Designing a nanobody against an Ottowia peptidoglycan-binding domain

The starting design is a nanobody (VHH) that sits against helices and loops of its target, a peptidoglycan-binding domain-containing protein from Ottowia.

Target sequence, possibly one domain of the protein: MVTAPLPGRPEPAPVVAPARLTLRDAQTRLNGMGYDAGPADGVVGRRTAAALRAFQRDHGLPDSGRLDEATRQALTAPR

Starting design: QVQLQESGGGLVQAGGSLRLSCAKSGRTLDILSMGWFRQAPGKEREFVAAIRWRDGKTNYADSVKGRFTILRDKGMNTAYLQMNSLEPEDTAVYYCAAYFLGPDGRSFRLFWGQGTQVTVSS

Co-folded model of the target and the binder:
């Protein structure tokens, strides 16, 4: 089943929702996994894009070099 | 269940050296990487160093390059962080972090050590 977000709709805020993995968090996790993302500054620079592509290739994801949803999910560790 | 046993912290004078270790025990998940993060009082936890388990490739924060060396002993499932030329700004709690491939071969598991205080005095 495929769902798409509704553009332009105001979101009702749940009481507490876990935040999506931010780019800073992703950079931190890439660094910890041995992929040099550079400083965890929340900016996609050359080091971050290269780290994302390397992670994506090593983990069977499309190697877009972007923090897409599949990559975000792969970088999120439950614990 | 995976456990990480950390050791090696303490108090040292500026310019001195310390060596941290982090040993994995428990069930036999495949280690993907081991490394350290650190957190100084009032600051966010920051990356220090990591080593990829299969090929030994290392990665360092810019602030520690040339002073810190991360090593692994695959037979002992242990990583070491050799910290040389320590500065007061290196004072922090250092946390071992280990990434594992989950049992399904597709997910990751992240485990943290309990943290080790490193204090560098002037």
């Amino acid at each position: 089943m495929v769902t798409a977000p509704l553009p332009g709709r105001p979101e009702p805020a749940p009481v507490v929702a876990p935040a999506r993995l931010t780019l800073r968090d992703a950079q931190t996790r890439l660094n910890g996994m041995g992929y040099d993302a550079g400083p965890a500054d929340g900016v996609v620079g050359r080091r971050t894009a290269a780290a994302l592509r390397a992670f994506q290739r090593d983990h069977g994801l499309p190697d877009s070099g972007r923090l897409d949803e599949a990559t975000r999910q792969a970088l999120t560790a439950p614990r | 269940q995976v456990q990480l046993q950390e050791s090696g912290g303490g108090l040292v004078q500026a310019g001195g050296s310390l060596r941290l270790s982090c040993a994995k025990s428990g069930r036999t998940l495949d280690i993907l990487s081991m490394g350290w993060f650190r957190q100084a009082p009032g600051k966010e936890r920051e990356f220090v160093a990591a080593i990829r388990w299969r090929d030994g490739k290392t990665n360092y924060a810019d602030s520690v390059k040339g002073r810190f060396t991360i090593l692994r002993d695959k037979g002992m499932n242990t990583a070491y962080l050799q910290m040389n030329s320590l500065e007061p700004e290196d004072t922090a709690v250092y946390y071992c972090a280990a990434y594992f491939l989950g049992p399904d071969g597709r997910s990751f598991r992240l485990f943290w050590g309990q943290g080790t205080q490193v204090t560098v005095s002037s």

Numbering is sequential along each chain rather than by an antibody scheme. Binder Ser33, Phe37, Phe47, Ala50, Arg52, Asn59 and Tyr99 gather around the target stretch from Asn31 to Asp36. Binder Phe108, in CDR3, rests on target Met33, Phe55, His59 and Ala74. Every structure and effect described here is computed rather than measured.

1. Problem: Is the Tyr99Ile variant likely to gain or lose affinity? Solution: Likely to lose a great deal. Tyr99 in CDR3 lies against target Gly32 and Met33, and with isoleucine the binder has no reliable placement. A flat ring probably covers this patch better than a branched side chain.

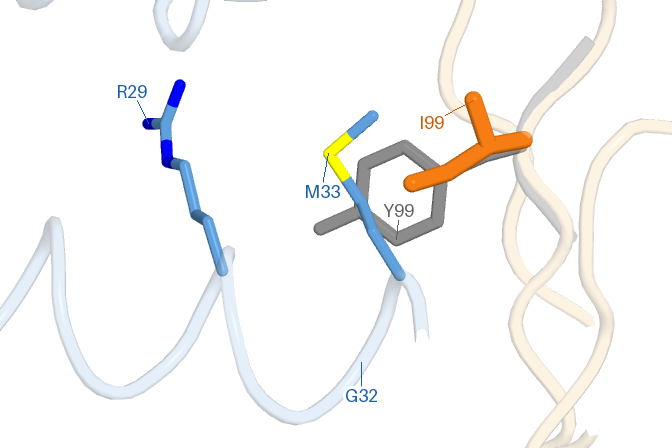
Tyr99Ile overlaid on the earlier pose, with the old side chain gray, the new one orange, and target Arg29, Gly32 and Met33 blue. Dashes in these pictures mark polar contacts in a single prediction; the text counts only contacts that most of the models share.

2. Problem: Judge the Asn59Leu variant: does predicted binding drop? Solution: Yes, sharply. Asn59 in CDR2 hydrogen-bonds to target Asn31 and touches Gly34 and Asp36. Leucine's side chain cannot hydrogen-bond, which may be why this design finds no convincing pose.

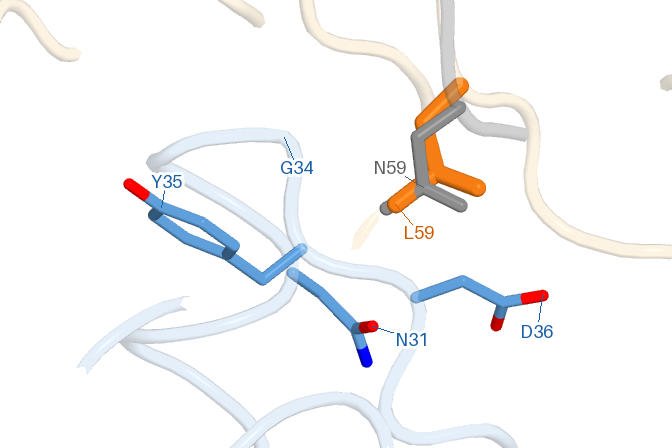
Asn59Leu beside target Asn31, Gly34 and Asp36.

3. Problem: Is the Arg109Ser variant predicted to bind less well than the running best? Solution: No, better, and the swap is kept. This CDR3 position goes from grazing target Arg79 to grazing Pro78, and the pose shifts. Removing a positive charge near another may help.

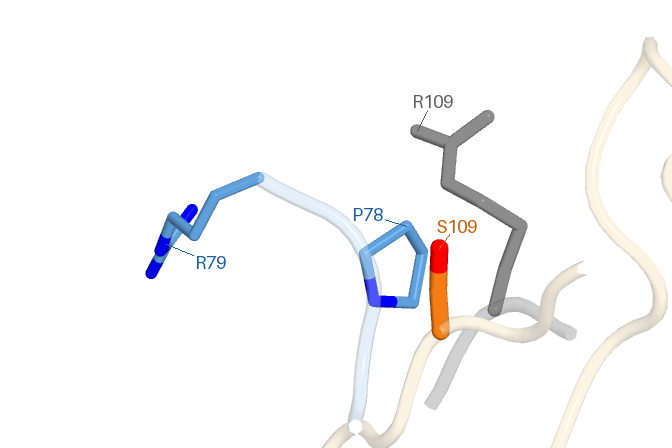
Arg109Ser beside target Pro78 and Arg79.

4. Problem: Were the binder now to carry Asn59Leu, how would it fare? Solution: Likely far worse than the running best. Asn59 still hydrogen-bonds to the backbone of target Asn31, and leucine again leaves the pose uncertain. This design may also depend on that bond.

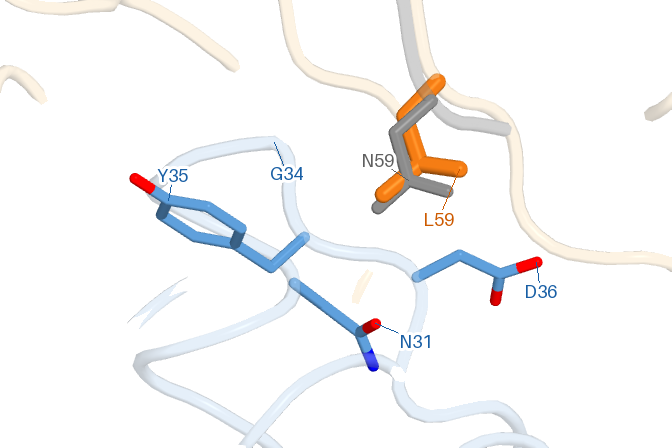
Asn59Leu with target Asn31, Gly34, Tyr35 and Asp36.

5. Problem: Is Phe108Gly/Ser109Tyr a gain or a loss for binding? Solution: A predicted loss. Phe108 now rests on target Met33 and Leu75 through Ala77, whereas glycine only skims Thr76 through Pro78. Binder Tyr109 finds no steady partner, and the pose moves. Lost hydrophobic packing is a plausible cause, though neither swap is isolated.

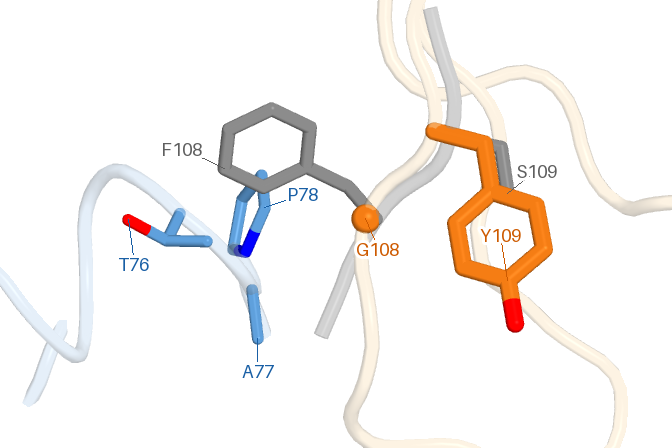
Phe108Gly/Ser109Tyr near target Thr76, Ala77 and Pro78, with the old binder overlaid on the new pose.

6. Problem: Does Leu110Glu make this binder stickier? Solution: Yes, it is predicted to be stickier, and the swap is carried forward. Leu110 in CDR3 has no lasting contact, while glutamate just reaches target Arg29 and Ala77. Attraction to the arginine probably helps.

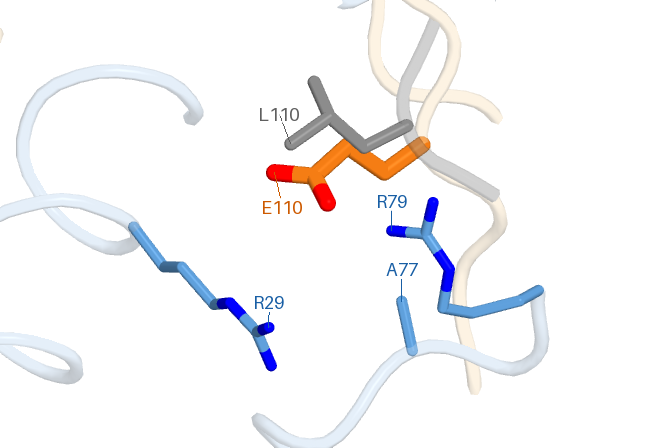
Leu110Glu beside target Arg29, Ala77 and Arg79.

7. Problem: Is Asn59Leu/Phe108Val likely to gain or lose affinity? Solution: Likely to gain, and both swaps stay. Leu59 trades a hydrogen bond for packing against target Asn31, still touching Gly34 and Asp36. Binder Val108 meets target Met33 and Phe55, and its backbone hydrogen-bonds to those of Ala74 and Ala77. Binder Ser107 also gains contact with both alanines, and binder Arg52 with target Tyr35. A better-anchored CDR3 may be what now accommodates Leu59.

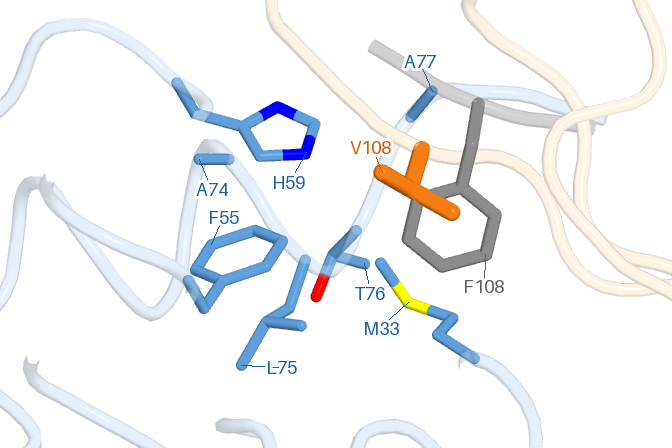
Phe108Val among target Met33, Phe55, Ala74 and Ala77.

8. Problem: Judge the Ser107Phe variant: does predicted binding drop? Solution: Yes, it drops. This CDR3 serine nestles against target Ala74 and Ala77, whereas phenylalanine lies on Pro78. Binder Arg106 also loses its backbone hydrogen bond to target His59, suggesting that the bulky ring displaces the loop.

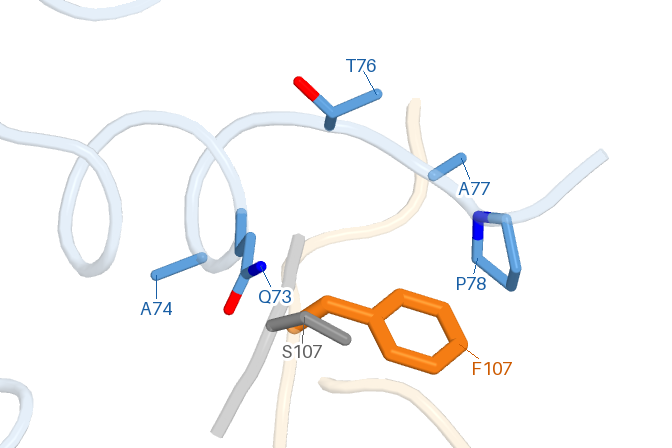
Ser107Phe beside target Ala74, Ala77 and Pro78.

9. Problem: Is Leu59Ser/Val108Tyr expected to bind less well than the running best? Solution: Yes, far less well. Ser59 only brushes target Asn31 and Gly34. Binder Tyr108 hydrogen-bonds to target Arg29 and Leu75 but gives up the backbone pairing with Ala74 and Ala77, and binder Glu110 stops packing against target Arg29. The new bonds apparently cannot repay these losses.

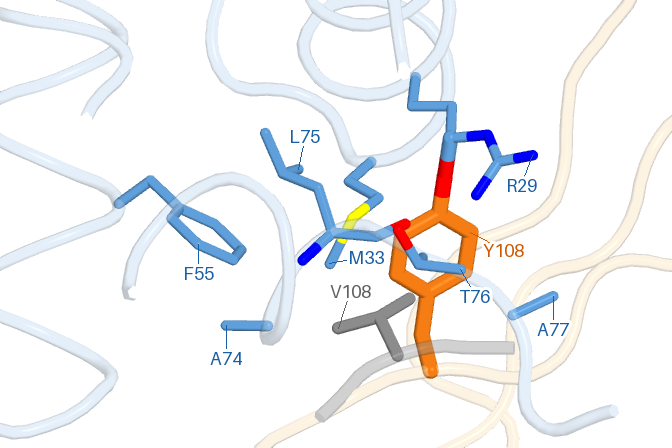
Val108Tyr among target Arg29, Met33, Phe55 and Leu75.

10. Problem: Were the binder to carry Tyr99Phe/Arg106Gln, how would it fare? Solution: Likely worse than the running best. Phe99 retains the ring's contacts with target Arg29, Gly32 and Met33, and Gln106 in CDR3 retains the backbone hydrogen bond to target His59. The contacts do not explain the decline.

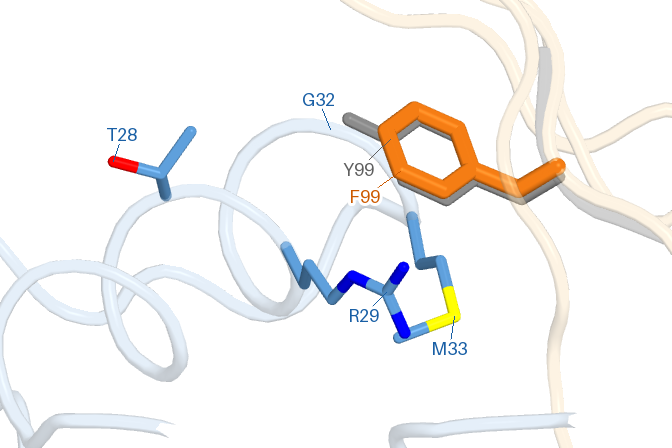
Tyr99Phe beside target Arg29, Gly32 and Met33.

11. Problem: Would you call Ala50Arg/Leu59Glu/Ser107Asp a gain or a loss for binding? Solution: A large predicted loss, and no dependable pose emerges. Ala50 in CDR2 sits against target Gly32, where arginine probably lacks room. Binder Glu59 could repel target Asp36, and binder Asp107 brings charge to a spot beside target Ala74 and Ala77. Any of these could be responsible.

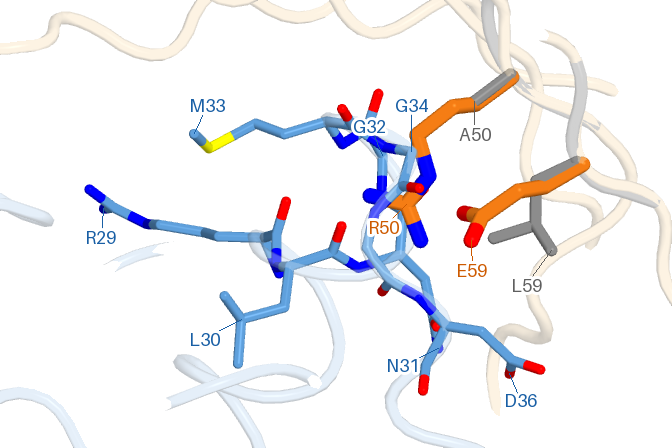
Ala50Arg/Leu59Glu overlaid on the earlier pose, near target Asn31, Gly32 and Asp36.

12. Problem: Does Ser33Ala make this binder stickier? Solution: No, it is predicted to be about equally sticky, so serine stays. Alanine at this CDR1 position loses a hydrogen bond to the backbone of target Gly32 but still touches Met33. That bond seems to contribute little.

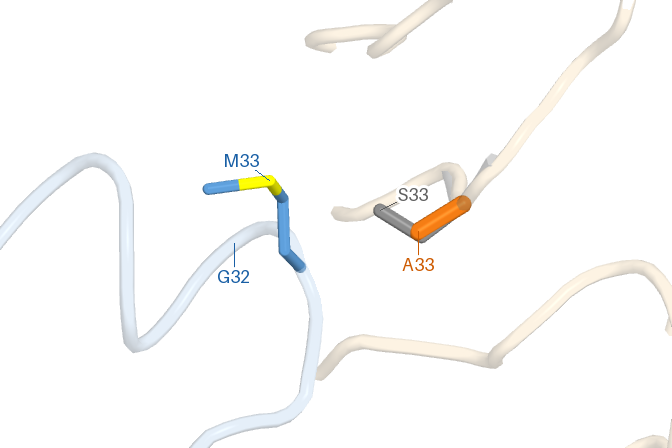
Ser33Ala beside target Gly32 and Met33.

13. Problem: Is Asp55Ser/Phe100Gly/Arg106Ser likely to gain or lose affinity? Solution: Likely to gain, and it becomes the running best. Positions 55 in CDR2 and 100 in CDR3 have no stable target contact before or after, and Ser106 preserves the backbone hydrogen bond to target His59. Binder Val108 adds packing with target Leu75, so the benefit may be indirect, and no single swap can be credited.

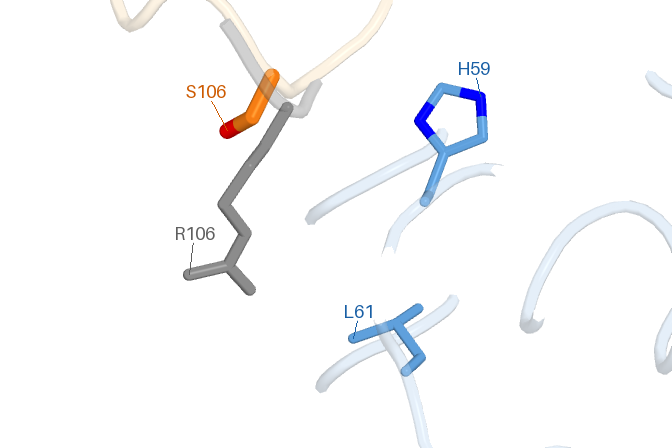
Arg106Ser beside target His59 and Leu61.

14. Problem: Judge Met34Phe/Arg52Ser/Ser109Gly: does predicted binding drop? Solution: Yes, steeply. Replacing Arg52 in CDR2 removes a hydrogen bond to the backbone of target Gly34 and packing with Gly34 and Tyr35. Binder Gly109 lacks the serine's bond to the backbone of target Pro78, while position 34 in CDR1 only grazes target Gly32 either way. The pose shifts, plausibly because those anchors are gone.

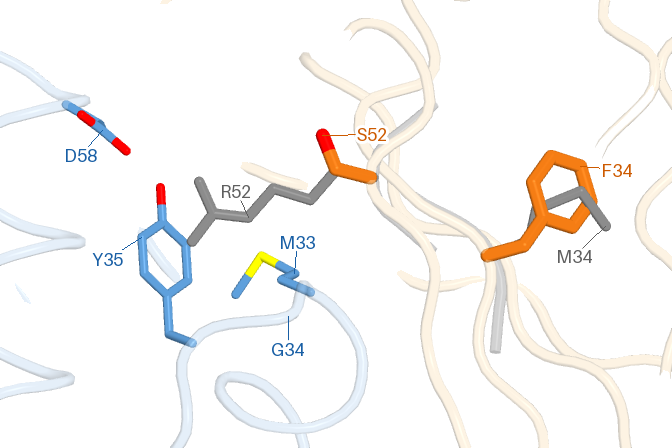
Met34Phe/Arg52Ser near target Met33, Gly34, Tyr35 and Asp58.

15. Problem: Is the Leu59Asn variant predicted to bind less well than the running best? Solution: Yes, less well. Leucine spans target Asn31, Gly34 and Asp36, whereas the restored asparagine touches only Asp36 and does not recover its early hydrogen bonds. The preference here has reversed, probably because other swaps have changed how the binder sits.

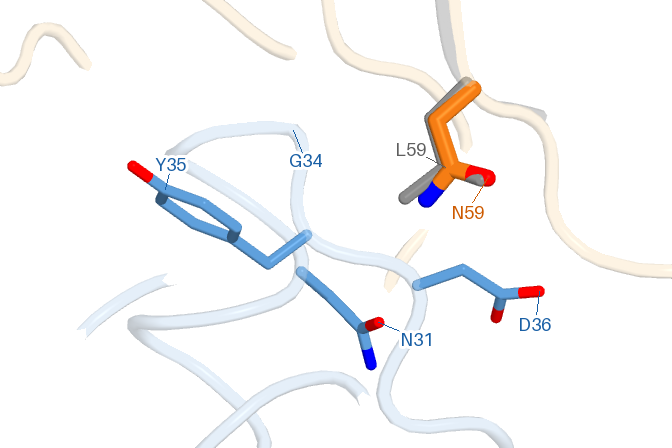
Leu59Asn beside target Asn31, Gly34 and Asp36.

16. Problem: Were the binder to carry Ser106Tyr/Ser107Val, how would it fare? Solution: Likely worse than the running best. Tyr106 loses the backbone hydrogen bond to target His59, and binder Val107 leaves target Ala74 and Ala77 for Pro78. The bond from binder Ser109 to target Pro78 also disappears. As with Ser107Phe, added bulk may unseat the loop.

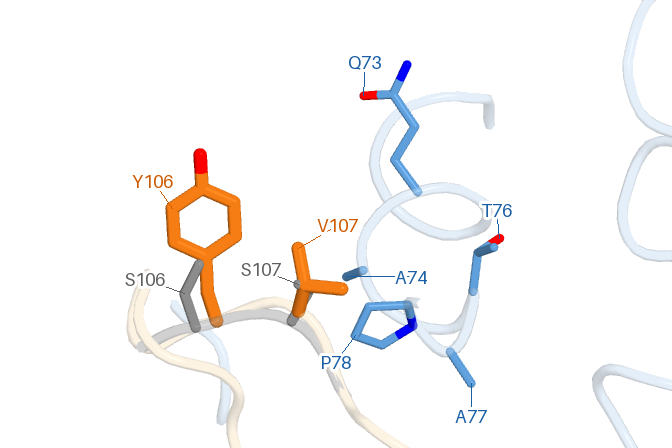
Ser106Tyr/Ser107Val near target Ala74, Ala77 and Pro78.

17. Problem: Is Tyr99Ser/Gly102Pro a gain or a loss for binding? Solution: A heavy predicted loss, with no trustworthy placement. Serine removes the ring covering target Arg29, Gly32 and Met33, and proline restricts CDR3 where glycine lightly touches target Ala77. The result echoes Tyr99Ile, although proline may share the blame.

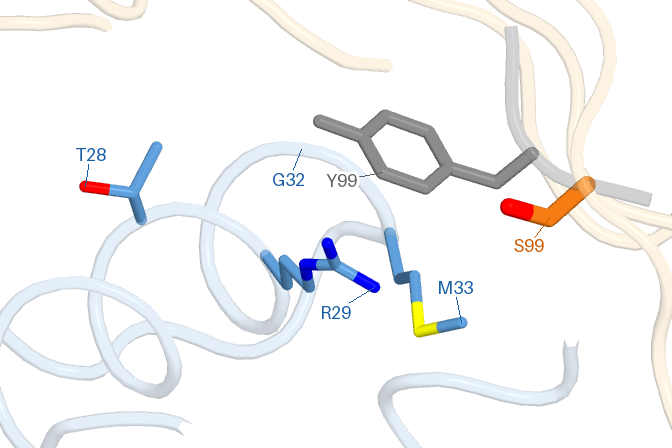
Tyr99Ser beside target Arg29, Gly32 and Met33.

18. Problem: Does Glu110Trp make this binder stickier? Solution: No, it is predicted to be much less sticky. Glu110 lies against target Arg29 and forms a salt bridge with it. With tryptophan the pose becomes uncertain, presumably because a large neutral ring cannot replace that charge pair.

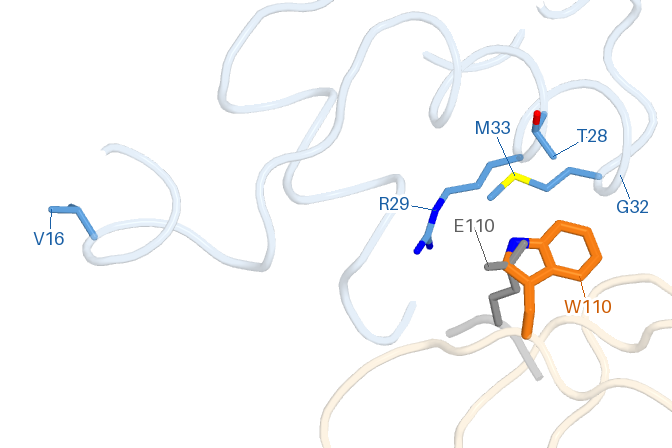
Glu110Trp near target Thr28, Arg29 and Met33.

19. Problem: Is Leu59His/Tyr99Phe likely to gain or lose affinity? Solution: Likely to lose. Both positions keep their packing, and His59 adds a hydrogen bond to target Asn31. However, binder Ser107 exchanges target Ala74 for Gln73, and binder Ser109 and Phe111 lose their holds on target Pro78 and Arg79. Tyr99Phe also features in variant 10, so the hydroxyl may matter, but that swap is never tested alone.

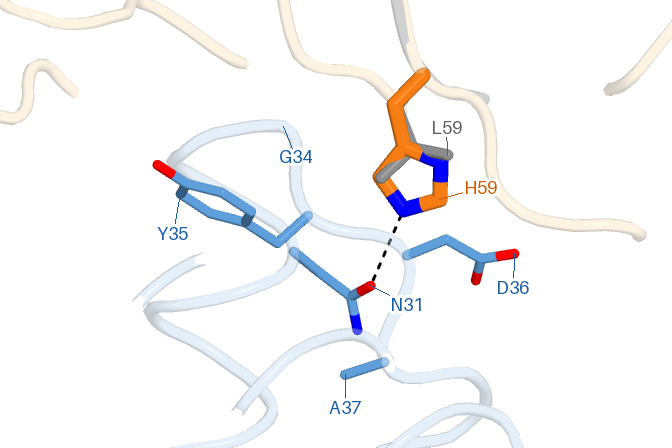
Leu59His beside target Asn31, Gly34 and Asp36.

The overall best is variant 13, which has a confidently modelled interface and is predicted to bind far better than the start. It carries Asp55Ser/Asn59Leu/Phe100Gly/Arg106Ser/Phe108Val/Arg109Ser/Leu110Glu.

Final design: QVQLQESGGGLVQAGGSLRLSCAKSGRTLDILSMGWFRQAPGKEREFVAAIRWRSGKTLYADSVKGRFTILRDKGMNTAYLQMNSLEPEDTAVYYCAAYGLGPDGSSVSEFWGQGTQVTVSS

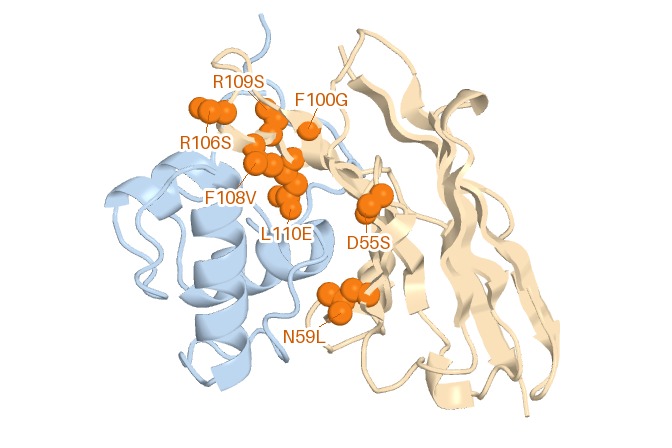
The whole final complex, with the target pale blue, the binder pale orange, and side chains that differ from the start as orange spheres.

The predictions favor a binder that covers target Asn31 through Asp36 while laying CDR3 along target Ala74 through Arg79. On the binder, they favor tyrosine at 99 over target Gly32 and Met33, and glutamate at 110 facing target Arg29. A compact hydrophobic residue at 108 and arginine at 52 also appear useful, though neither position is tested alone. Position 59 depends on context: hydrogen-bonding asparagine is preferred in the early designs, and leucine once Glu110 and Val108 are present. Serines suit 106, 107 and 109, while 33 accepts serine or alanine.

The predictions disfavor losing the ring at 99, adding bulk at 107, placing arginine at 109 near target Arg79, and putting tryptophan at 110. Combined swaps also suggest avoiding glycine or tyrosine at 108, a large residue at 50, and an acidic one at 59 beside target Asp36.